# Fitting a nanobody to a helix and strand of galactosyldiacylglycerol synthase

A protein surface that mixes nonpolar side chains with polar backbone poses two problems at once: a binder must cover the greasy parts while supplying hydrogen-bond partners for any polar groups it buries. The site considered here, where a helix lay beside a short strand and loop, was of this kind. It belonged to a bacterial galactosyldiacylglycerol synthase, possibly a single domain of the enzyme, and the binder was a 113-residue nanobody.

Target sequence: MITLREKDSGKLIGSITESDLKILIDALEEESSTDQDYYVDAATLDKIQEDTPYAVNTVTLLRAALGSNEGIDIVWSRG

Starting nanobody: QVQLQESGGGLVQAGGSLRLSCAASGNSDDLYLLGWYRQAPGKEREFVAAIADTGIAFYADSVKGRFTISRDNAKNTVYLQMNSLKPEDTAVYYCASLVWLYWGQGTQVTVSS

Structure prediction before any mutation:
């Protein structure tokens, strides 16, 4: 089980599977992310949903966390 | 911990309507994103709709335009209005918190042609 939180506030986003974490990391690293702070925006979520339709739970969780913001920084931990 | 209690399922003719309810209780941090999944016999459980405590709603493509999700934050109760029902909507419908993927016991919806 992987727990997602907003980086700055520590606010709980929710839990995702290890396989969904890999999907998320791969999509973010295609955007040239190279460190611990992963930035998620609507365009990234749209791409993940289009490329990986079965990841709808993770995408929905992140869209809800994103809200009206342009993007959010996220962190994860194994729990 | 989260507790979820569904109600409102039943038997309905194709083209008909049903309204499902889910009473949720627990830590508010675990209830900010509530929704519905469904599982037809022999199939995997699939996402139907979710609604955040802000009122923003999300829908699976298969139900857009026919189903409406809403919530009453004061009661932590979520509703799924299902219109224009089709036989393929037949399933057990589970209320869920998407935060930790907690599930209710499920309520049967059967749509006859």
């Amino acid at each position: 089980m992987i727990t997602l939180r907003e980086k700055d506030s520590g606010k709980l986003i929710g839990s995702i599977t290890e396989s969904d974490l890999k999907i998320l990391i791969d999509a973010l690293e295609e955007e040239s992310s190279t460190d611990q702070d992963y930035y998620v925006d609507a365009a990234t979520l749209d791409k993940i949903q289009e490329d990986t339709p079965y990841a709808v739970n993770t995408v929905t969780l992140l869209r809800a966390a994103l809200g009206s913001n342009e993007g959010i920084d996220i962190v994860w931990s194994r729990g | 911990q989260v507790q979820l209690q569904e109600s409102g399922g039943g038997l309905v003719q194709a083209g008909g309507s049903l309204r499902l309810s889910c009473a949720a209780s627990g830590n508010s941090d675990d209830l900010y994103l509530l929704g519905w999944y469904r599982q037809a016999p022999g199939k995997e459980r699939e996402f139907v709709a979710a609604i955040a405590d802000t009122g923003i709603a999300f829908y699976a493509d298969s139900v857009k335009g026919r189903f409406t999700i809403s919530r009453d934050n004061a009661k932590n109760t979520v509703y799924l209005q299902m219109n224009s029902l089709k036989p393929e909507d037949t399933a057990v419908y589970y209320c869920a918190s998407l935060v930790w993927l907690y599930w209710g016991q499920g309520t049967q919806v059967t749509v006859s042609s």

All structures, and all judgments of whether binding rose, fell or held steady, came from computation rather than experiment. Residues are numbered sequentially along each chain, not by an antibody convention.

In the starting model, the nanobody met the target helix with L33 of CDR1, F58 of CDR2, L98 of CDR3 and the framework residues Y37 and F47. Its Y32, V99 and W100 engaged the strand and loop spanning target residues L12 to S15. Each design was made from the best design so far and compared with it.

## 1. Positions 99 and 101

Replacing V with Q at position 99 and L with Y at position 101, both in CDR3, was predicted to impair binding. V99 had packed against target L12 and made two hydrogen bonds to target S15. Q99 kept only the bond between the backbones and shifted its packing to target G14.

L101 had no steady contact, whereas Y101 reached target M1, S15, I16 and T17 and hydrogen-bonded to target N57. These additions did not make the pair favorable, and neither replacement was kept.

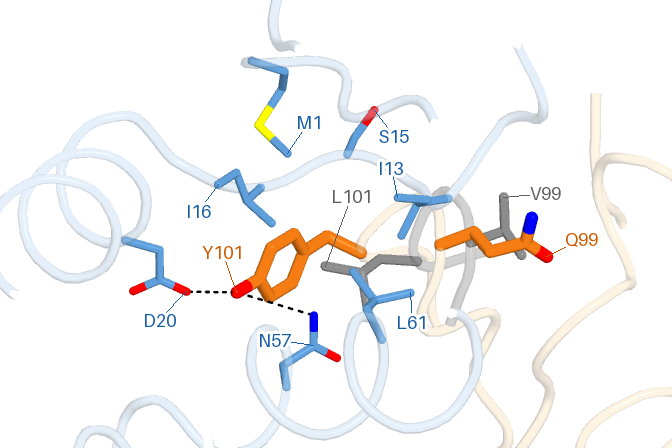
V to Q at position 99 and L to Y at position 101 near target M1, S15 and N57, with old side chains gray, new ones orange and target residues blue. Only one of the repeated predictions is pictured each time, with dashes for its possible hydrogen bonds; the text counts only contacts that most of the models share.

## 2. Position 32

With Y changed to D at position 32 in CDR1, predicted affinity decreased sharply. Y32 had lain against target I13 and hydrogen-bonded to its backbone. The much shorter D32 only grazed target K11, and binder F47 also lost contact with target T60. A small carboxylate was probably a poor substitute for a ring covering a nonpolar side chain, even with a lysine nearby. The binder kept Y32.

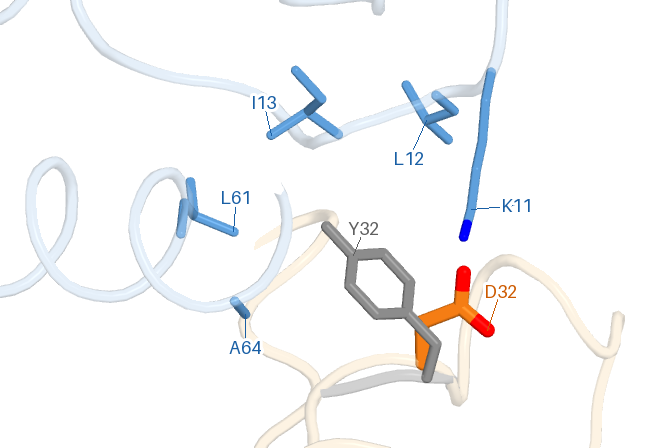
Y to D at position 32, with target K11, L12 and I13.

## 3. Position 33

The design with L changed to Q at position 33 ranked far worse and was discarded. This CDR1 leucine had rested on T60, L61 and A64 of the target helix. The variant could not be placed reliably on the target, so its contacts were unknown. Glutamine is close to leucine in size, which suggested that the difficulty lay in bringing a polar amide onto a largely nonpolar patch.

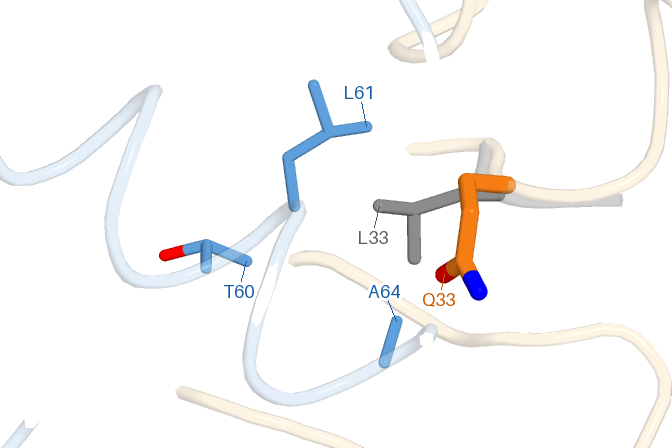
L to Q at position 33, laid onto the earlier design's pose beside target T60, L61 and A64.

## 4. Positions 32 and 58

Combining Y to K at position 32 with F to W at position 58 gave what was expected to be a much weaker binder. No dependable binding arrangement emerged. Lysine removed the ring that had covered target I13, while tryptophan enlarged the CDR2 side chain that had fitted against target T60, R63 and A64. Either could have been responsible, and both were dropped.

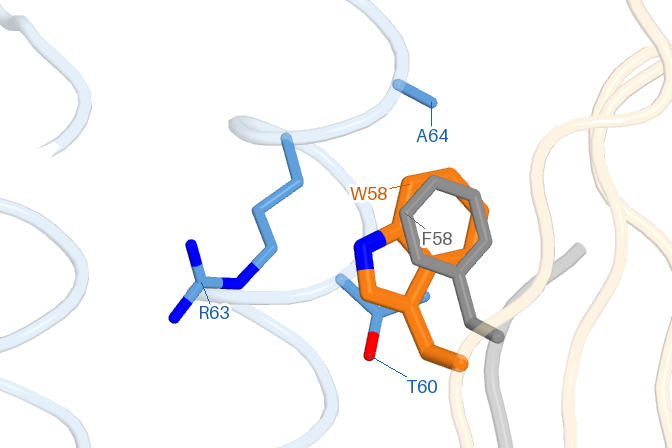
F to W at position 58, with target T60, R63 and A64.

## 5. Positions 29 and 101

The modelled interface improved when D became E at position 29 and L became G at position 101. In CDR1, D29 had only brushed target L12, but E29 packed against it, plausibly because of its extra methylene group. Neither residue at position 101 made steady contact, so any effect of glycine, perhaps on the shape of CDR3, was not evident from the contacts. The credit could not be divided, and the pair became part of the best design so far.

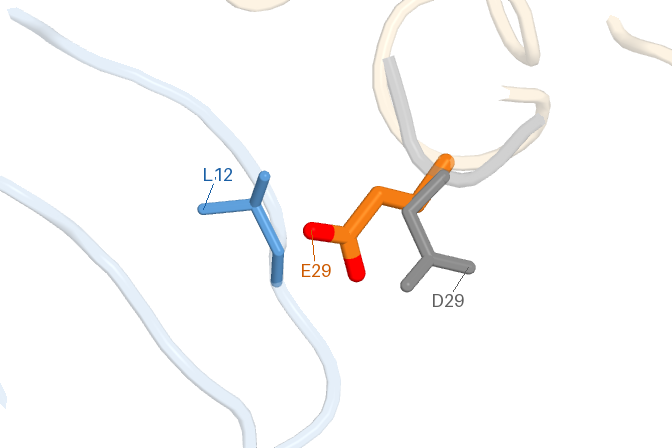
D to E at position 29, beside target L12.

## 6. Position 98

Changing L to P at position 98 in CDR3 was predicted to impair binding severely. L98 had packed on target T60, whereas P98 made only glancing contact with target S15 and L61. Proline has less reach and constrains the backbone, here directly beside the hydrogen-bonding V99, and either property may have mattered. A new salt bridge from binder E29 to target R5 and contact between V99 and target G14 did not compensate. L98 stayed.

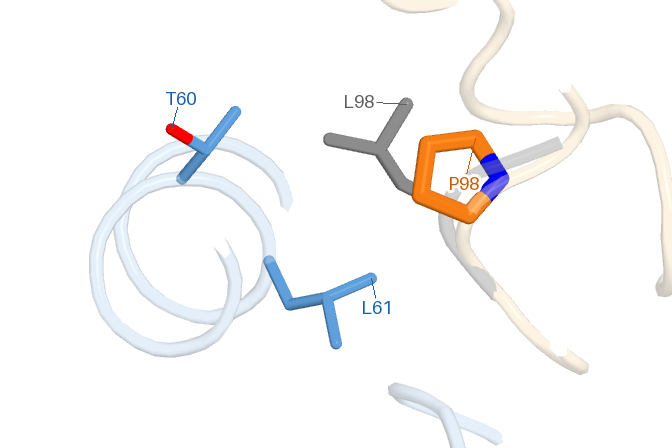
L to P at position 98, with target T60 and L61.

## 7. Positions 29 and 98

Predicted affinity fell steeply for E to W at position 29 together with L to E at position 98. The design had no trustworthy pose and was set aside. It put a bulky ring where E29 had met target L12 and a charge where L98 had met target T60. The cost of stripping water from that carboxylate was one plausible cause, but the two effects were not separated.

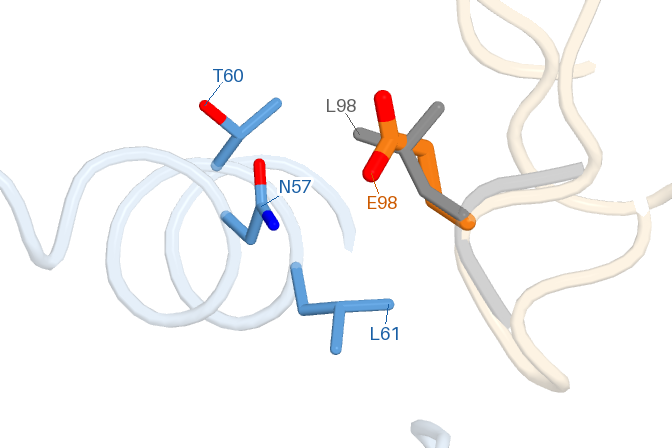
L to E at position 98, laid onto the earlier design's pose near target N57, T60 and L61.

## 8. Position 99

On its own, V to Q at position 99 ranked far worse than the best design so far. Q99 retained both hydrogen bonds to target S15 but left target L12 for G14 and L61. Meanwhile, binder Y32 lost its packing and hydrogen bond at target I13 and made both with target A64 instead. The longer side chain appeared to displace a neighbor from its site, showing how a replacement can act beyond its own contacts. V99 was retained.

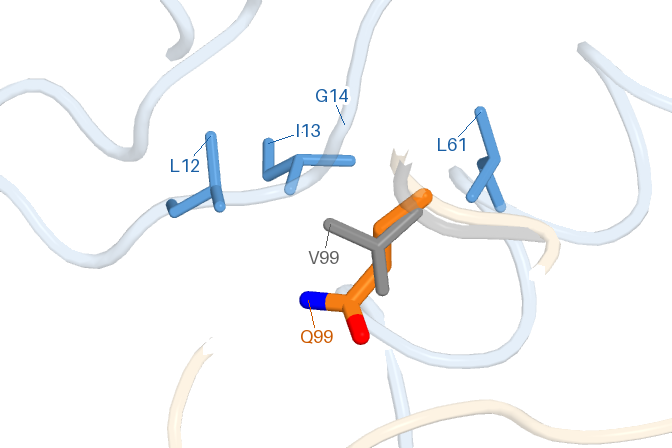
V to Q at position 99, among target L12, I13, G14 and L61.

## 9. Position 32

The modelled interface deteriorated greatly with Y changed to S at position 32. Serine preserved a hydroxyl group but made no steady contact, giving up both interactions with target I13. Binder E29 gained a hydrogen bond to the backbone of target L12, and V99 gained contact with target G14, yet the design was not kept. Tyrosine's value evidently depended on the reach and surface of its ring.

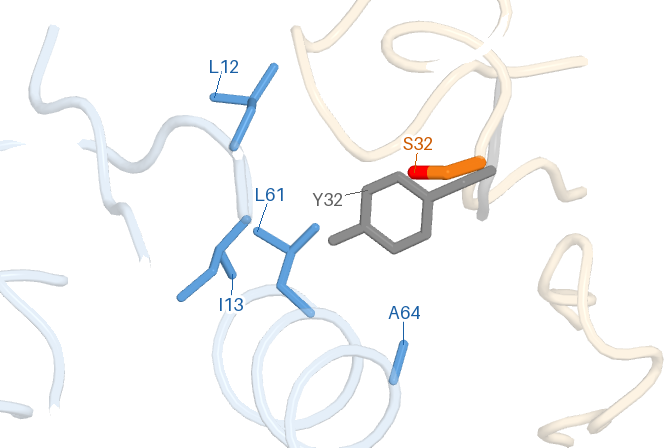
Y to S at position 32, with target L12, I13, L61 and A64.

## 10. Positions 33 and 58

A design carrying L to F at position 33 and F to M at position 58 was expected to bind far more weakly. Both original side chains had packed on target T60 and A64, and the variant found no convincing position on the target. Since both replacements were hydrophobic, nonpolar character alone seemed insufficient at this helix. Neither was carried forward.

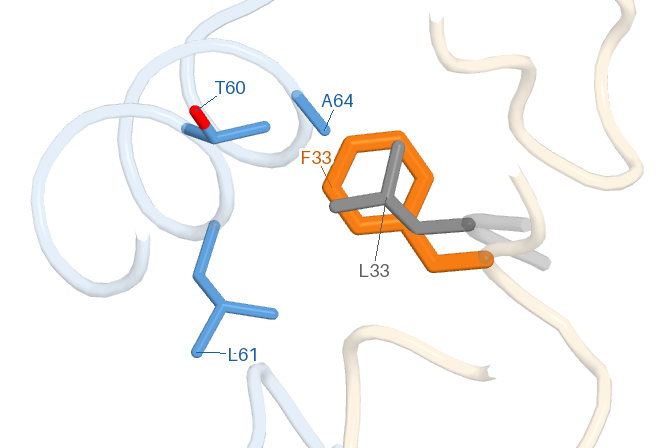
L to F at position 33, with target T60, L61 and A64.

## 11. Position 33

Made alone, L to F at position 33 also caused a large decrease in predicted affinity, again without a reliable pose. It was therefore sufficient to produce an outcome like the previous one, leaving the effect of M58 unresolved. The space against target T60, L61 and A64 was probably too tight for a rigid ring, and L33 remained.

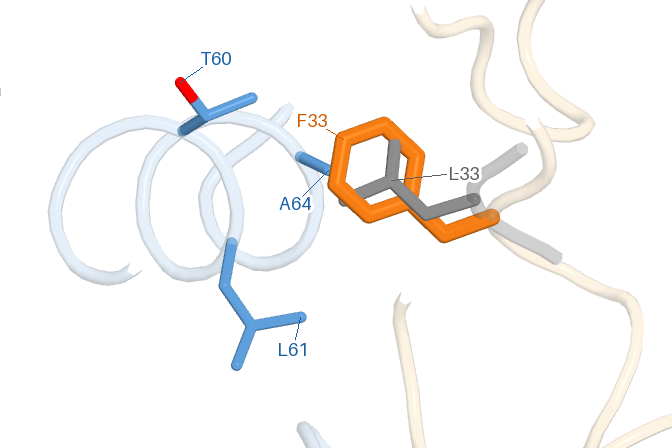
L to F at position 33 as a single replacement, facing target T60, L61 and A64.

## 12. Positions 58 and 98

Replacing F with Q at position 58 and L with W at position 98 ranked far worse, and the complex could not be modelled with confidence. The first replacement took an aromatic face from target T60, R63 and A64, and the second added bulk beside T60. Lost packing, crowding or both could have explained the result. The pair was rejected.

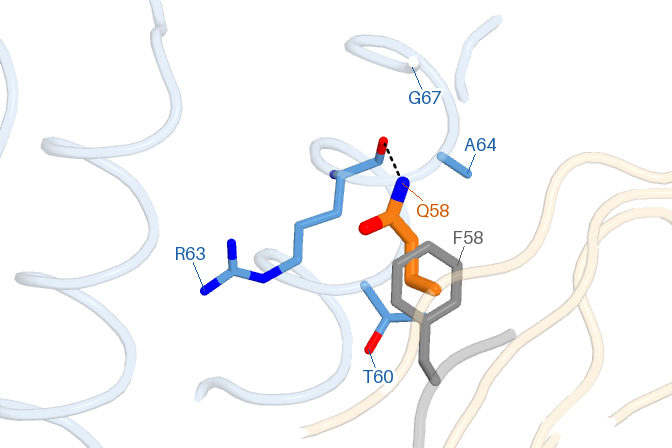
F to Q at position 58, with target T60, R63, A64 and G67.

## 13. Position 32

Changing Y to W at position 32 was predicted to improve binding. Like tyrosine, W32 packed on target I13 and hydrogen-bonded to its backbone, but it added a hydrogen bond to the backbone of target L12 and packed on target A64 and A65. The broader indole thus spanned strand and helix, probably helped by the room that small alanines leave. This became the best design so far.

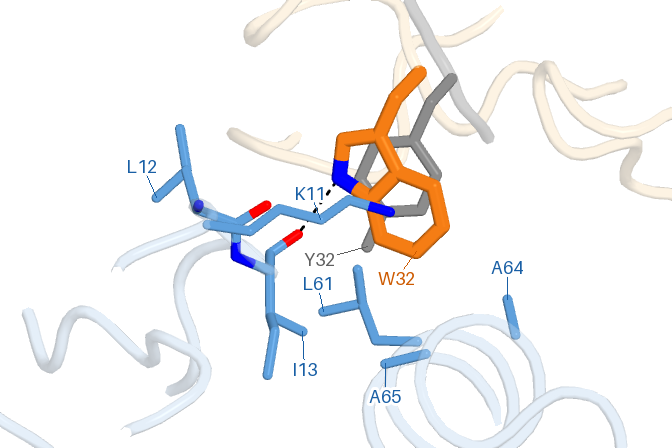
Y to W at position 32, among target K11, L12, I13, A64 and A65.

## 14. Positions 33 and 100

With L changed to V at position 33 and W to I at position 100, the design was expected to be a stronger binder. L33 had by then been packing on target L61 and A64, and V33 kept only L61. In CDR3, W100 had touched target M1, L12 and S15, whereas I100 made no steady contact. V99 also lost one hydrogen bond to target S15.

Elsewhere, binder W32 gained contact with target K11, and L98 with target L61. The smaller side chains may have let these neighbors settle more closely, although the contacts did not fully explain the gain. Both replacements were carried forward, with neither tested alone.

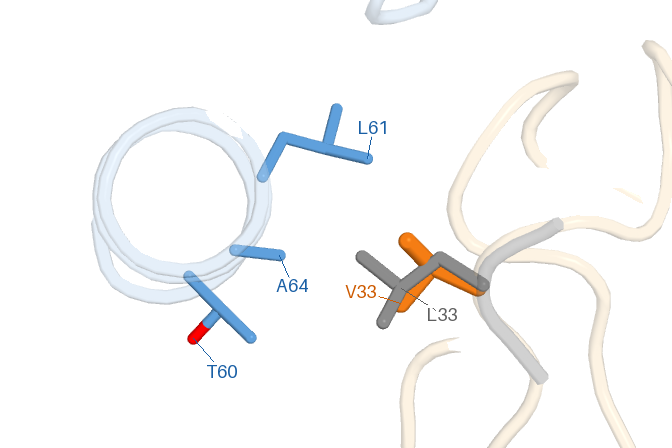
L to V at position 33, beside target T60, L61 and A64.

## 15. Positions 30 and 56

Predicted affinity was essentially unchanged by D to Y at position 30 and I to V at position 56. In CDR1, Y30 packed on target L12, which D30 had scarcely reached, while in CDR2, V56 lost the faint contact of I56 with target G67. Binder E29 also formed a salt bridge to target R5. These peripheral changes may have been small or may have cancelled, and the best design so far stood.

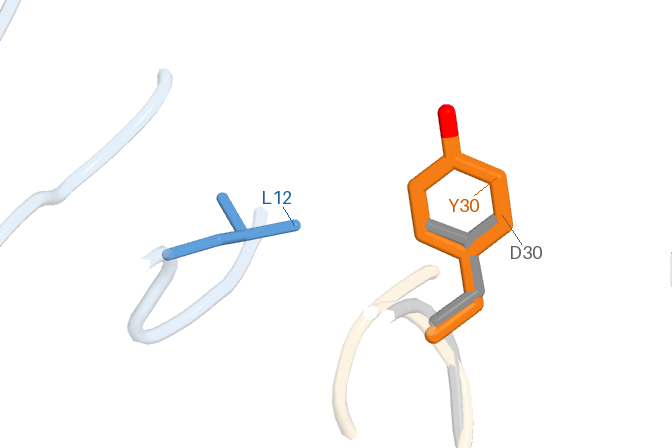
D to Y at position 30, beside target L12.

## 16. Position 99

The modelled interface deteriorated markedly when V became L at position 99. L99 still packed on target L12 but lost the backbone hydrogen bond to target S15. Binder W32 lost its hydrogen bonds to target L12 and I13, and new contacts from W32 to target L61 and I56 to target G67 did not make up for this. As with glutamine, a longer side chain seemed to disturb position 32. Valine, compact and well suited to strand geometry, was kept.

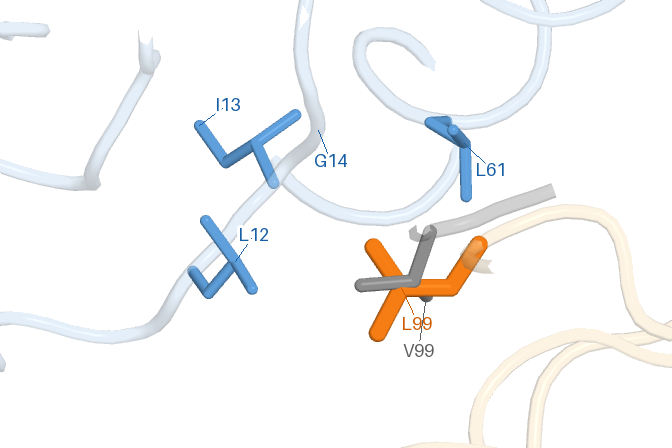
V to L at position 99, among target L12, I13, G14 and L61.

## What the target favored

Design 14 was the best overall, with a confidently predicted interface, and it ranked far better than the starting nanobody. It carried five replacements: E29, W32, V33, I100 and G101.

Final nanobody: QVQLQESGGGLVQAGGSLRLSCAASGNSEDLWVLGWYRQAPGKEREFVAAIADTGIAFYADSVKGRFTISRDNAKNTVYLQMNSLKPEDTAVYYCASLVIGYWGQGTQVTVSS

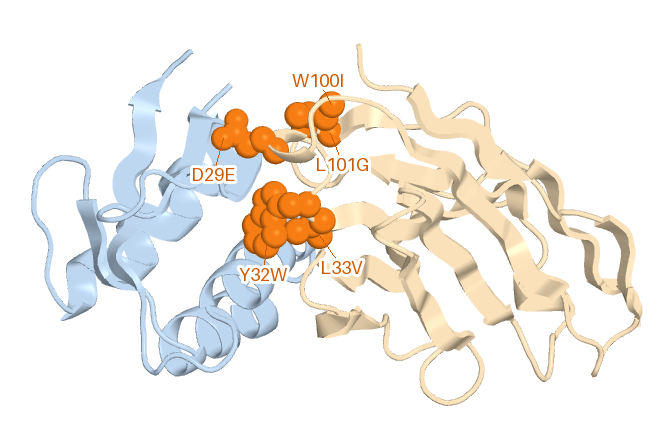
The whole final complex, with the target pale blue, the binder pale orange and side chains that differ from the start shown as orange spheres.

Along the target's strand and loop, the predictions favored a large aromatic residue at binder position 32, best of all tryptophan, which bonded to the backbone of target L12 and I13 while reaching the helix. They favored valine at position 99, packed on target L12 and paired with the backbone of target S15. Glutamate at position 29 added contact with L12, while positions 100 and 101 needed no steady contact.

Against the helix, the predictions favored a modest aliphatic side chain at position 33, facing target L61, and leucine at position 98, on target T60 and L61. F58 covered target T60, R63 and A64, though it was never replaced alone. The framework contacts of Y37 with target N57 and F47 with target V56 persisted but were not tested.

The replacements to avoid, by these predictions, were small polar residues at position 32, an amide or aromatic ring at 33, proline at 98 and longer side chains at 99. Extra peripheral contacts brought no reliable benefit, and the favored designs were those that preserved the hold of position 32 on the target backbone and the pairing of V99 with the strand.